# Stepwise mutation of a nanobody against an Alistipes protein

The target was a putative quorum-sensing-regulated virulence factor from Alistipes, possibly a single domain of it.

Target sequence: MRLTKTSIMPYGKYQGKPMSSVPADYLLWLRENKKCSPLVANYIDDNLSDLKKDAEQADRMRDNRRIMRSMYK

Starting nanobody (VHH): QVQLVESGGGLVQAGGSLRLSCAASGFTSSINYMAWYRQAPGKEREWVAAINSRSGLTRYADSVKGRFTISRDNAKNTVYLQMNSLKPEDTAVYYCNVQIIINELYALDYWGQGTQVTVSA

Here is the predicted structure of the unmutated complex.
């Protein structure tokens, strides 16, 4: 059986949390650097499009907060 | 035969407490995680808390931190969820879950039938 978004992350910094709560950039990093088991790698591959979108959205939100802070002057 | 049996649900007033139990039997493989999930009518099942069966590490959803405590009795192969300061939004069917990882290749999930928790205003 494969991990799903509600399954528990089995190891690492975010172990014990549901897969959907693990930061997308962390999962992508594990996959790109071959730092995950086949079980976790298969989850990342199954959700790759969503994970890339989530990582891009997180980057945009960080940029927006930085811009907003600079505008308070 | 693998069985997960939840108990301890019921009707309680807001601010009250309940303790859920889940007795696990028939498992021949080492359990990696035991967890509680819940599902309110018309909503998707959501994760509540998990405990690592070996290390005892606990994790909680933000909505229940400070109010709920997950624990395990290793001798009885039983997991508990102590629920304090209950709110009407905690009303749901609560499910026990066991996750087993086999050779880093496969995950097996086992689910109980659920126990109803109803919190009246």
């Amino acid at each position: 059986m494969r991990l799903t978004k509600t399954s528990i992350m089995p190891y690492g910094k975010y172990q014990g949390k549901p897969m959907s709560s693990v930061p997308a950039d962390y999962l992508l990093w594990l996959r790109e650097n071959k730092k995950c088991s086949p079980l976790v790698a298969n989850y990342i591959d199954d959700n790759l499009s969503d994970l890339k979108k989530d990582a891009e959205q997180a980057d945009r939100m960080r940029d927006n907060r930085r811009i907003m802070r600079s505008m308070y002057k | 035969q693998v069985q997960l049996v939840e108990s301890g649900g019921g009707l309680v007033q807001a601010g009250g407490s309940l303790r859920l139990s889940c007795a696990a039997s028939g498992f021949t493989s080492s359990i990696n995680y035991m967890a509680w999930y819940r599902q309110a009518p018309g909503k998707e099942r959501e994760w509540v808390a998990a405990i690592n069966s070996r290390s005892g590490l606990t994790r909680y959803a933000d909505s229940v931190k400070g109010r709920f405590t997950i624990s395990r009795d290793n001798a009885k192969n039983t997991v508990y969820l102590q629920m304090n300061s209950l709110k009407p939004e905690d009303t749901a069917v609560y499910y026990c879950n066991v996750q087993i990882i086999i050779n880093e290749l496969y995950a097996l999930d086992y689910w109980g039938q659920g126990t109803q928790v109803t919190v009246s205003a």

The site consisted mostly of target loop residues between Met1 and Pro18, together with Ser37 and the helical Pro38 and Leu39. Numbering is sequential along each chain and follows no antibody scheme. All structures and binding changes described here were computed, not measured. Each step mutated the running best, initially the starting nanobody, and was compared with it.

## Step 1: Leu57 to Phe

Leu57, in CDR2, lay against target Gln15. Mutating it to Phe appeared to leave the modelled nanobody better at binding, and the variant became the running best. Phe57 kept the same partner, perhaps offering a broader face to the glutamine. Elsewhere, binder Ala35, Ala50 and Leu108 gained contacts while Tyr33 and Gln99 lost some, so the benefit may not have been purely local.

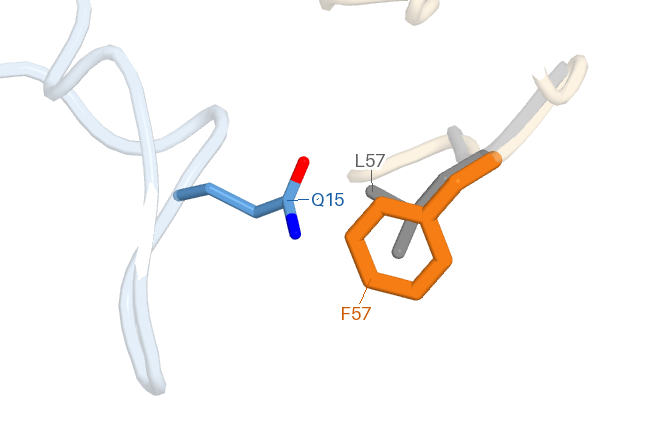
Leu57 to Phe beside target Gln15, with the old side chain gray, the new one orange and target residues blue. In every panel, a dashed line is a polar contact in that particular model; some don't hold up in repeat predictions, and the text doesn't count them.

## Step 2: Tyr33 to Leu

Tyr33, in CDR1, touched target Ile8, Gln15 and Gly16 and hydrogen-bonded to Gln15. With Leu in its place, predicted binding decreased sharply, and the mutation was dropped. The variant could not be placed reliably on the target. Leucine lacks both a flat ring and a hydrogen-bonding group, and this position probably needed one or both.

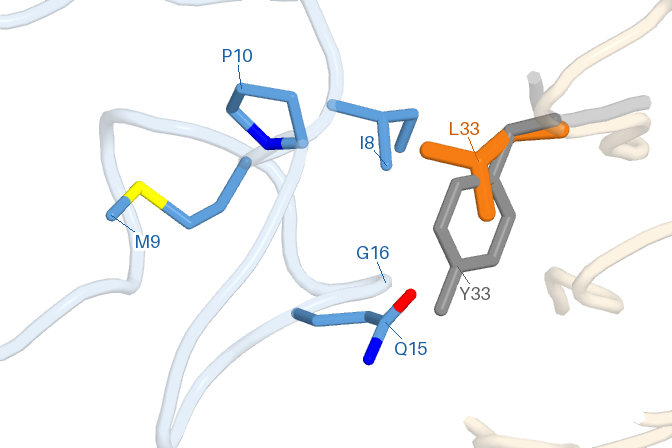
Tyr33 to Leu, with target Ile8, Met9, Pro10, Gln15 and Gly16.

## Step 3: Arg59 to Asp

Arg59, in CDR2, hydrogen-bonded to the backbone of target Lys13 and Gln15 and lay along Tyr14, Gly16 and Lys17, close to the last residue's like charge. Mutation to Asp greatly lowered predicted binding and was discarded. No dependable complex emerged. An acid might seem suited to the nearby lysine, but aspartate is short and cannot donate hydrogen bonds to backbone carbonyls, which probably mattered more.

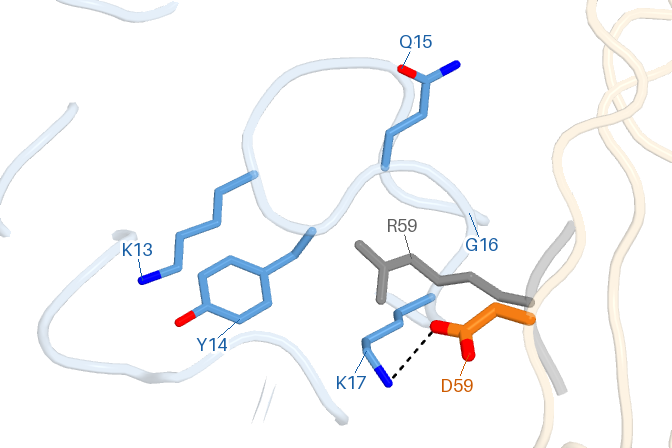
Arg59 to Asp, with target Lys13 through Lys17.

## Step 4: Phe57 to Gln, Gln99 to Lys and Leu108 to Glu

Phe57 rested on target Gln15, while in CDR3 Gln99 hydrogen-bonded to the backbone of target Ile8 and Leu108 touched target Met1. Much weaker binding was computed for the Gln57, Lys99 and Glu108 combination, which was set aside. Its position on the target was uncertain. Two hydrophobic side chains had become polar and an amide had become charged, but their effects could not be separated.

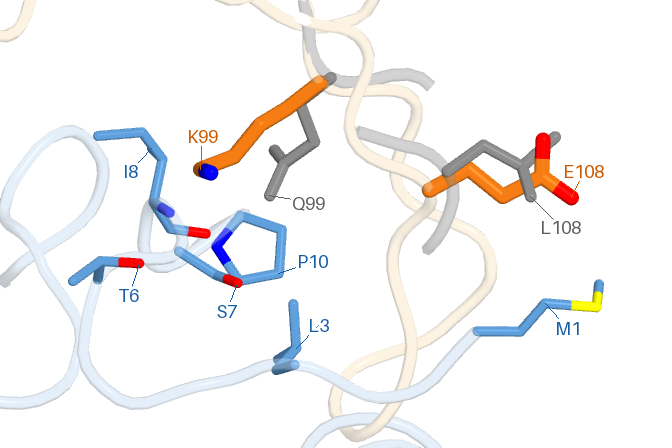
Gln99 to Lys and Leu108 to Glu, laid onto the earlier design's pose, with target Met1, Leu3, Thr6, Ser7, Ile8 and Pro10.

## Step 5: Tyr33 to Trp

Tyr33, still bridging target Ile8, Gln15 and Gly16, was mutated to Trp. The predicted interaction was reinforced, and this variant became the running best. Trp33 kept those neighbours, extended to target Pro10 and hydrogen-bonded to its backbone. The larger ring and new bond apparently outweighed the loss of the hydrogen bonds that Tyr33 and binder Asn52 had made to Gln15.

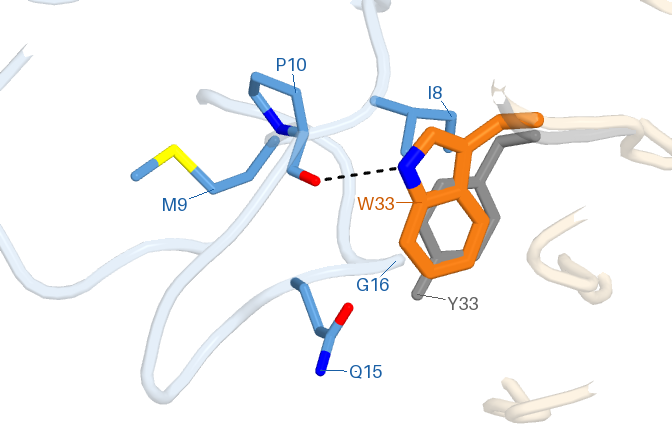
Tyr33 to Trp, with target Ile8, Met9, Pro10, Gln15 and Gly16.

## Step 6: Leu108 to Ile

Leu108, which lay against target Met1, was exchanged for its isomer Ile. Predicted binding moved neither clearly up nor down, and Leu was retained. Ile108 still met the methionine, suggesting that either hydrophobic shape would serve, although binder Trp33 no longer rested against target Pro10.

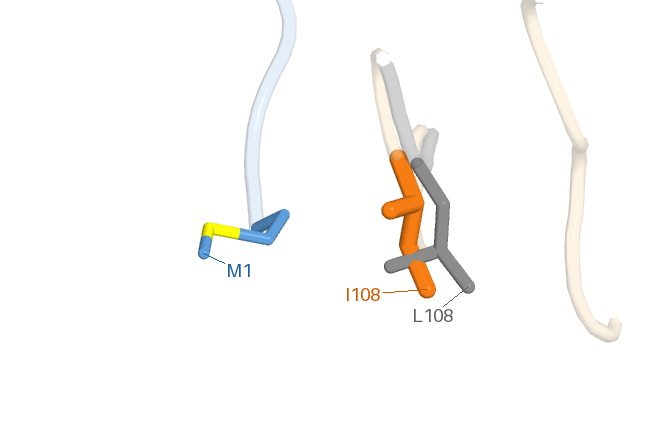
Leu108 to Ile beside target Met1.

## Step 7: Leu105 to Arg

Leu105, in CDR3, sat against Pro38 of the target helix. Mutation to Arg appeared to leave the modelled nanobody no better or worse at binding, and it was not adopted. Arg105 preserved the contact, plausibly using its aliphatic stem while the charged tip remained in solvent.

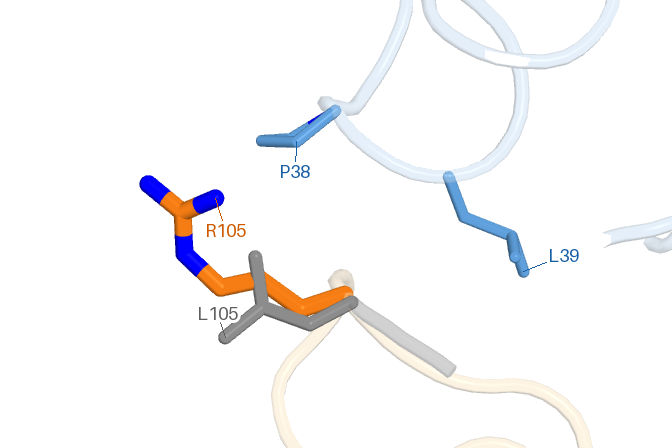
Leu105 to Arg, with target Pro38 and Leu39.

## Step 8: Trp33 to Gln, Phe57 to Met and Tyr106 to Trp

Trp33 spanned target Ile8, Pro10, Gln15 and Gly16, Phe57 touched Gln15, and Tyr106 in CDR3 only grazed target Met1 and Leu39. With Gln33, Met57 and Trp106, predicted binding decreased steeply, and the running best stood. No convincing arrangement with the target was found. Losing the ring at position 33 was a plausible cause, given step 2, but the other mutations may have contributed.

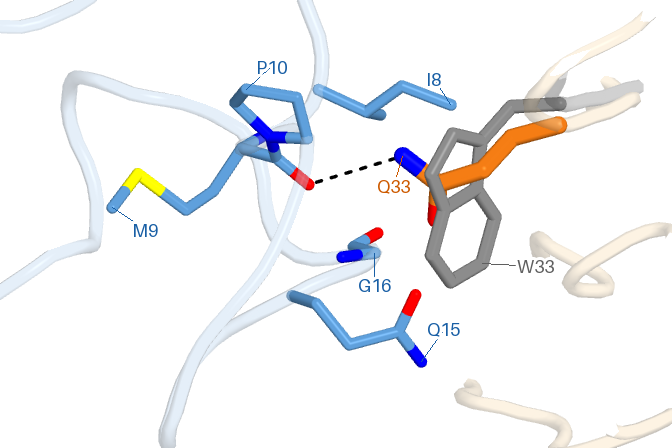
Trp33 to Gln, with target Ile8, Met9, Pro10, Gln15 and Gly16.

## Step 9: Ile101 to Phe

Ile101, in CDR3, contacted target Pro10 and Leu39. Mutation to Phe lowered predicted binding and was not kept. The ring reached both partners, but binder Ala35, Ala107 and Leu108 lost contact with target Ile8, Leu3 and Met1, respectively. Although binder Gln99 and Glu104 gained contacts, the extra bulk may have shifted the nanobody into a poorer fit.

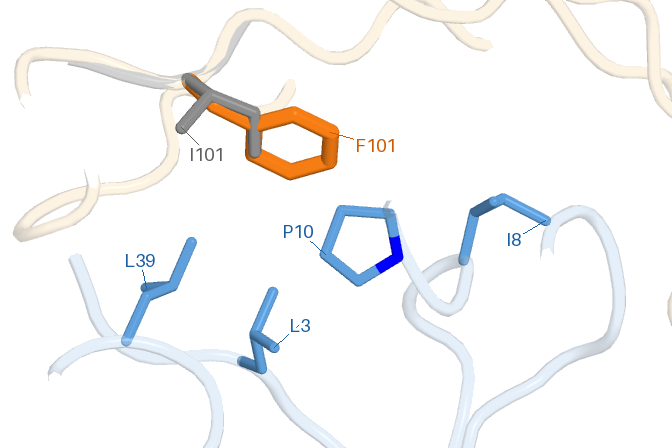
Ile101 to Phe, with target Leu3, Ile8, Pro10 and Leu39.

## Step 10: Tyr106 to Arg

Tyr106, only marginally in contact with target Met1 and Leu39, was mutated to Arg. Computed binding was essentially unaltered, and the running best remained. Arg106 was equally peripheral, which probably explained the tolerance. Binder Ile101 drew away from target Pro10 and Leu39, and Ala107 from target Leu3, without evident cost.

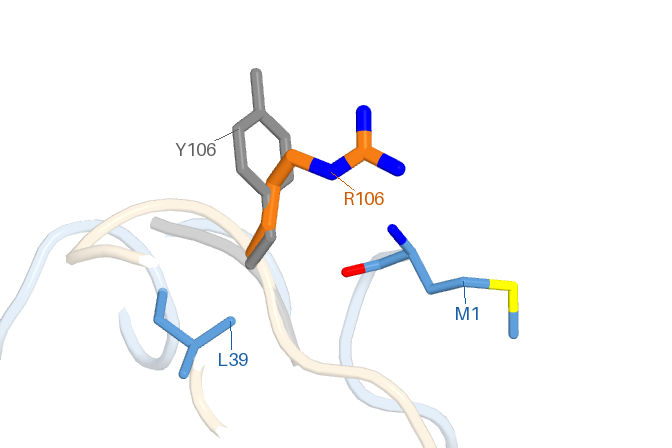
Tyr106 to Arg, with target Met1 and Leu39.

## Step 11: Ser55 to Thr, Leu105 to Tyr and Tyr106 to Phe

Ser55, in CDR2, had no persistent partner on the target, Leu105 touched target Pro38, and Tyr106 brushed target Met1 and Leu39. Together, Thr55, Tyr105 and Phe106 reinforced the predicted interaction, and all were carried forward in a new running best.

Thr55 stayed clear of the target, Phe106 settled against Met1, and Tyr105 lay on Pro38, now joined by binder Glu104. Binder Trp33 and Ile101 loosened against target Pro10, as did Ile101 against Leu39. Aromatic rings generally pair well with proline and methionine, which may explain the gain, but no mutation could be credited individually.

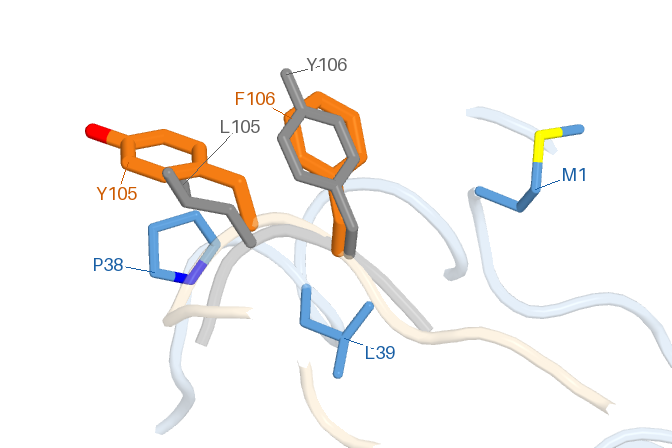
Leu105 to Tyr and Tyr106 to Phe, with target Met1, Pro38 and Leu39.

## Step 12: Asp109 to Glu

Asp109, in CDR3, hydrogen-bonded to target Ser7. On lengthening it to Glu, predicted binding showed no clear shift, so Asp stayed. Glu109 kept the bond and also lay against target Met1 and Ser7, while binder Trp33, Gln99 and Ile101 gained contacts. These additions brought no evident benefit, and either acid seemed adequate for the serine.

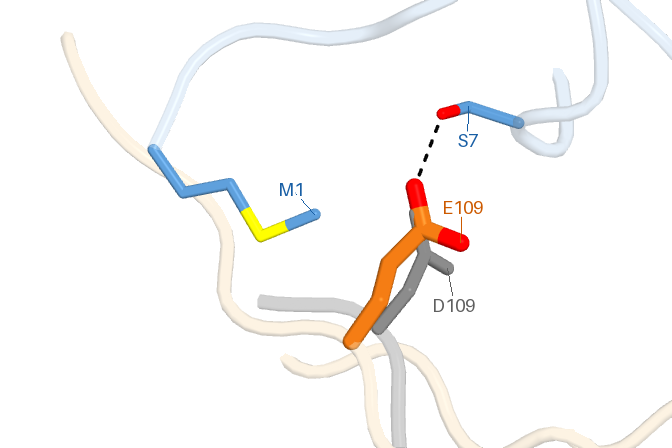
Asp109 to Glu, with target Met1 and Ser7.

## Step 13: Arg59 to Trp

Arg59 still ran along the target loop, bonded to the backbone of Lys13 and Gln15. Mutation to Trp appeared to leave the modelled nanobody far worse at binding, and it was rejected. Trp59 kept the bond to Gln15 and touched Gly16 but lost Lys13, Tyr14 and Lys17. Binder Tyr37 and Phe57 also lost contacts. A rigid ring with a single donor apparently could not replace arginine's reach and multiple donors.

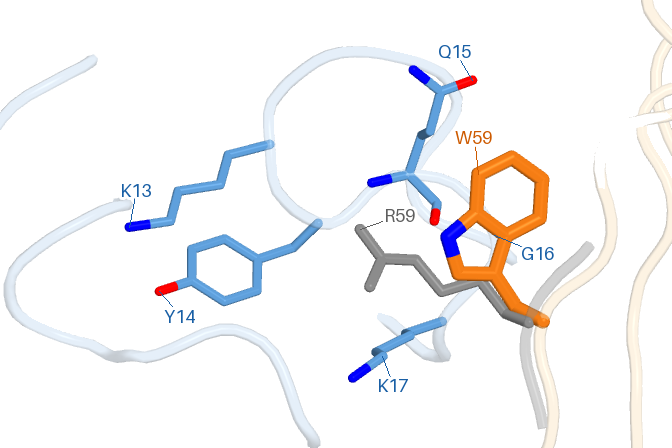
Arg59 to Trp, with target Lys13 through Lys17.

## Step 14: Ile101 to Val, Tyr105 to Glu and Ala107 to Gly

In CDR3, Ile101 now only skimmed target Pro10 and Leu39, Tyr105 covered target Pro38, and Ala107 touched Leu39 and formed a main-chain hydrogen bond with target Met1. With Val101, Glu105 and Gly107, predicted binding decreased greatly, and none was kept.

Val101 contacted Leu39, but Glu105 hardly reached the helix and binder Glu104 lost Pro38. Gly107 preserved the main-chain bond while losing Leu39. Thinner hydrophobic cover over the helix and a more flexible loop were both possible causes.

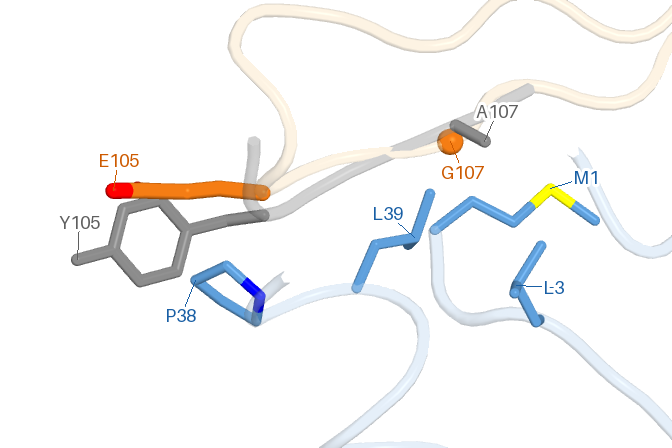
Ala107 to Gly and Tyr105 to Glu, with target Met1, Leu3, Pro38 and Leu39.

## Step 15: Arg59 to Gly

Mutating Arg59 to Gly removed the side chain that spanned target Lys13 to Lys17. This lowered predicted binding substantially, and Arg was retained. Gly59 made no lasting contact with the target. Binder Trp47 gained a contact and a backbone hydrogen bond with target Gly16, and Trp33 regained Pro10, but these did not compensate. As with Asp and Trp, the missing arginine hydrogen bonds were the likely cause.

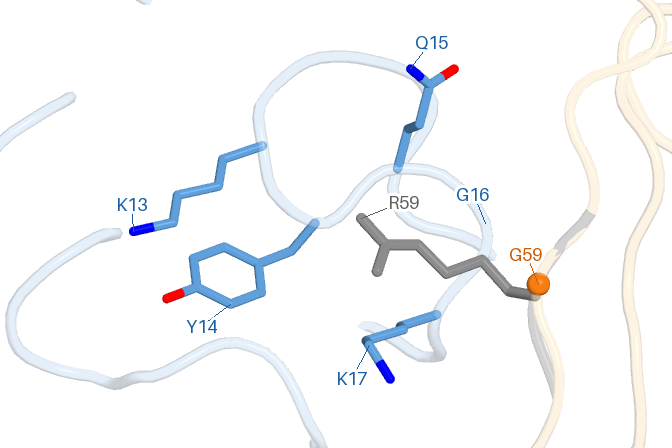
Arg59 to Gly, with target Lys13 through Lys17.

## Step 16: Glu104 to Ile

Glu104, in CDR3, touched target Pro38 and shared a main-chain hydrogen bond with target Leu39. Binding computed for the Ile variant was about the same, and Glu was kept. Both interactions survived, suggesting that the backbone mattered more here than the charge. Binder Arg59 also sat closer to the like charge of target Lys17.

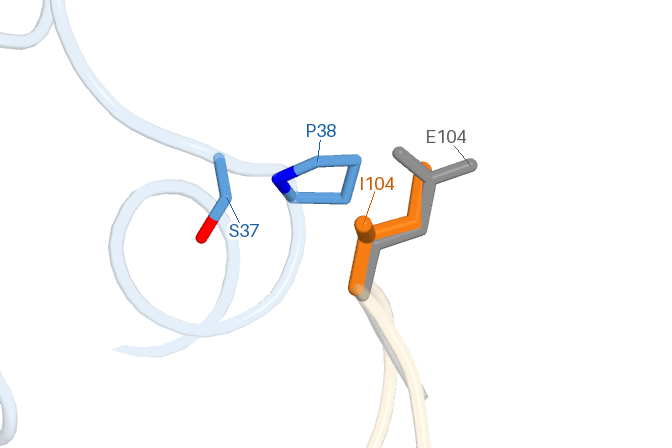
Glu104 to Ile, with target Ser37 and Pro38.

## Step 17: Ala50 to Arg

Ala50, in CDR2, lay against target Gly16. Mutation to Arg severely undermined the predicted interaction and was discarded. No binding orientation could be assigned with confidence. An alanine touching a glycine implies a close approach to the target backbone, probably leaving no room for a long, charged side chain.

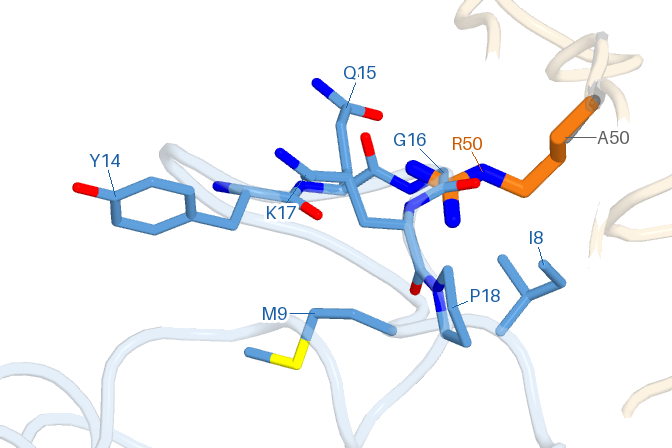
Ala50 to Arg, laid onto the earlier design's pose, with target Ile8, Met9 and Tyr14 through Pro18.

## The final design

The best design overall came from step 11 and carried Tyr33 to Trp, Ser55 to Thr, Leu57 to Phe, Leu105 to Tyr and Tyr106 to Phe. It was predicted to bind far better than the starting nanobody, although confidence in its interface was only moderate.

Final sequence: QVQLVESGGGLVQAGGSLRLSCAASGFTSSINWMAWYRQAPGKEREWVAAINSRTGFTRYADSVKGRFTISRDNAKNTVYLQMNSLKPEDTAVYYCNVQIIINEYFALDYWGQGTQVTVSA

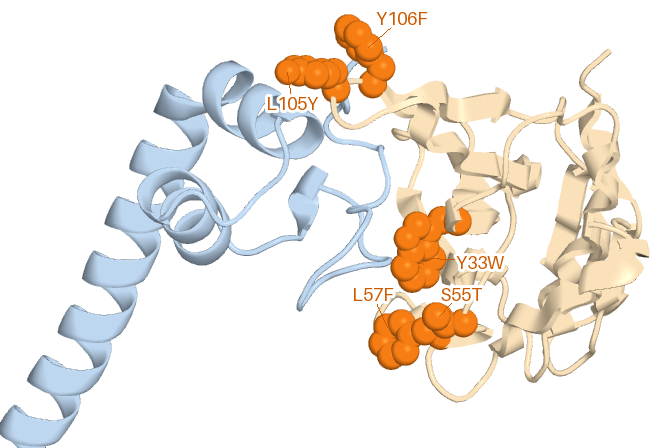
The final complex, with the target pale blue, the binder pale orange and side chains that differ from the start as orange spheres.

## What the target wants from a binder

The predictions favored a close fit to the target stretch from Ile8 to Pro18. This called for a large aromatic at binder position 33, with Trp preferred to Tyr, and for Arg59 bonding to the backbone of target Lys13 and Gln15. They also favored Phe57 against target Gln15 and the small Ala50 against Gly16. Framework Tyr37 and Trp47, never mutated, supported the interface at target Thr6 and at Lys17 and Pro18, respectively.

In CDR3, the favored design combined main-chain bonds from positions 104 and 107, to target Leu39 and Met1, with side-chain bonds from Gln99 to the target Ile8 backbone and from an acid at 109 to target Ser7. Tyr105 covered target Pro38, while Phe106 and a hydrophobic residue at 108 met Met1. Positions 104, 105, 106, 108 and 109 each tolerated a single substitution.

The predictions argued against replacing Arg59, removing the ring at 33, crowding position 50 or putting Phe at 101. Charges at 99 and 108, and Glu105 with Gly107, also warranted caution, although they were tested only alongside other mutations.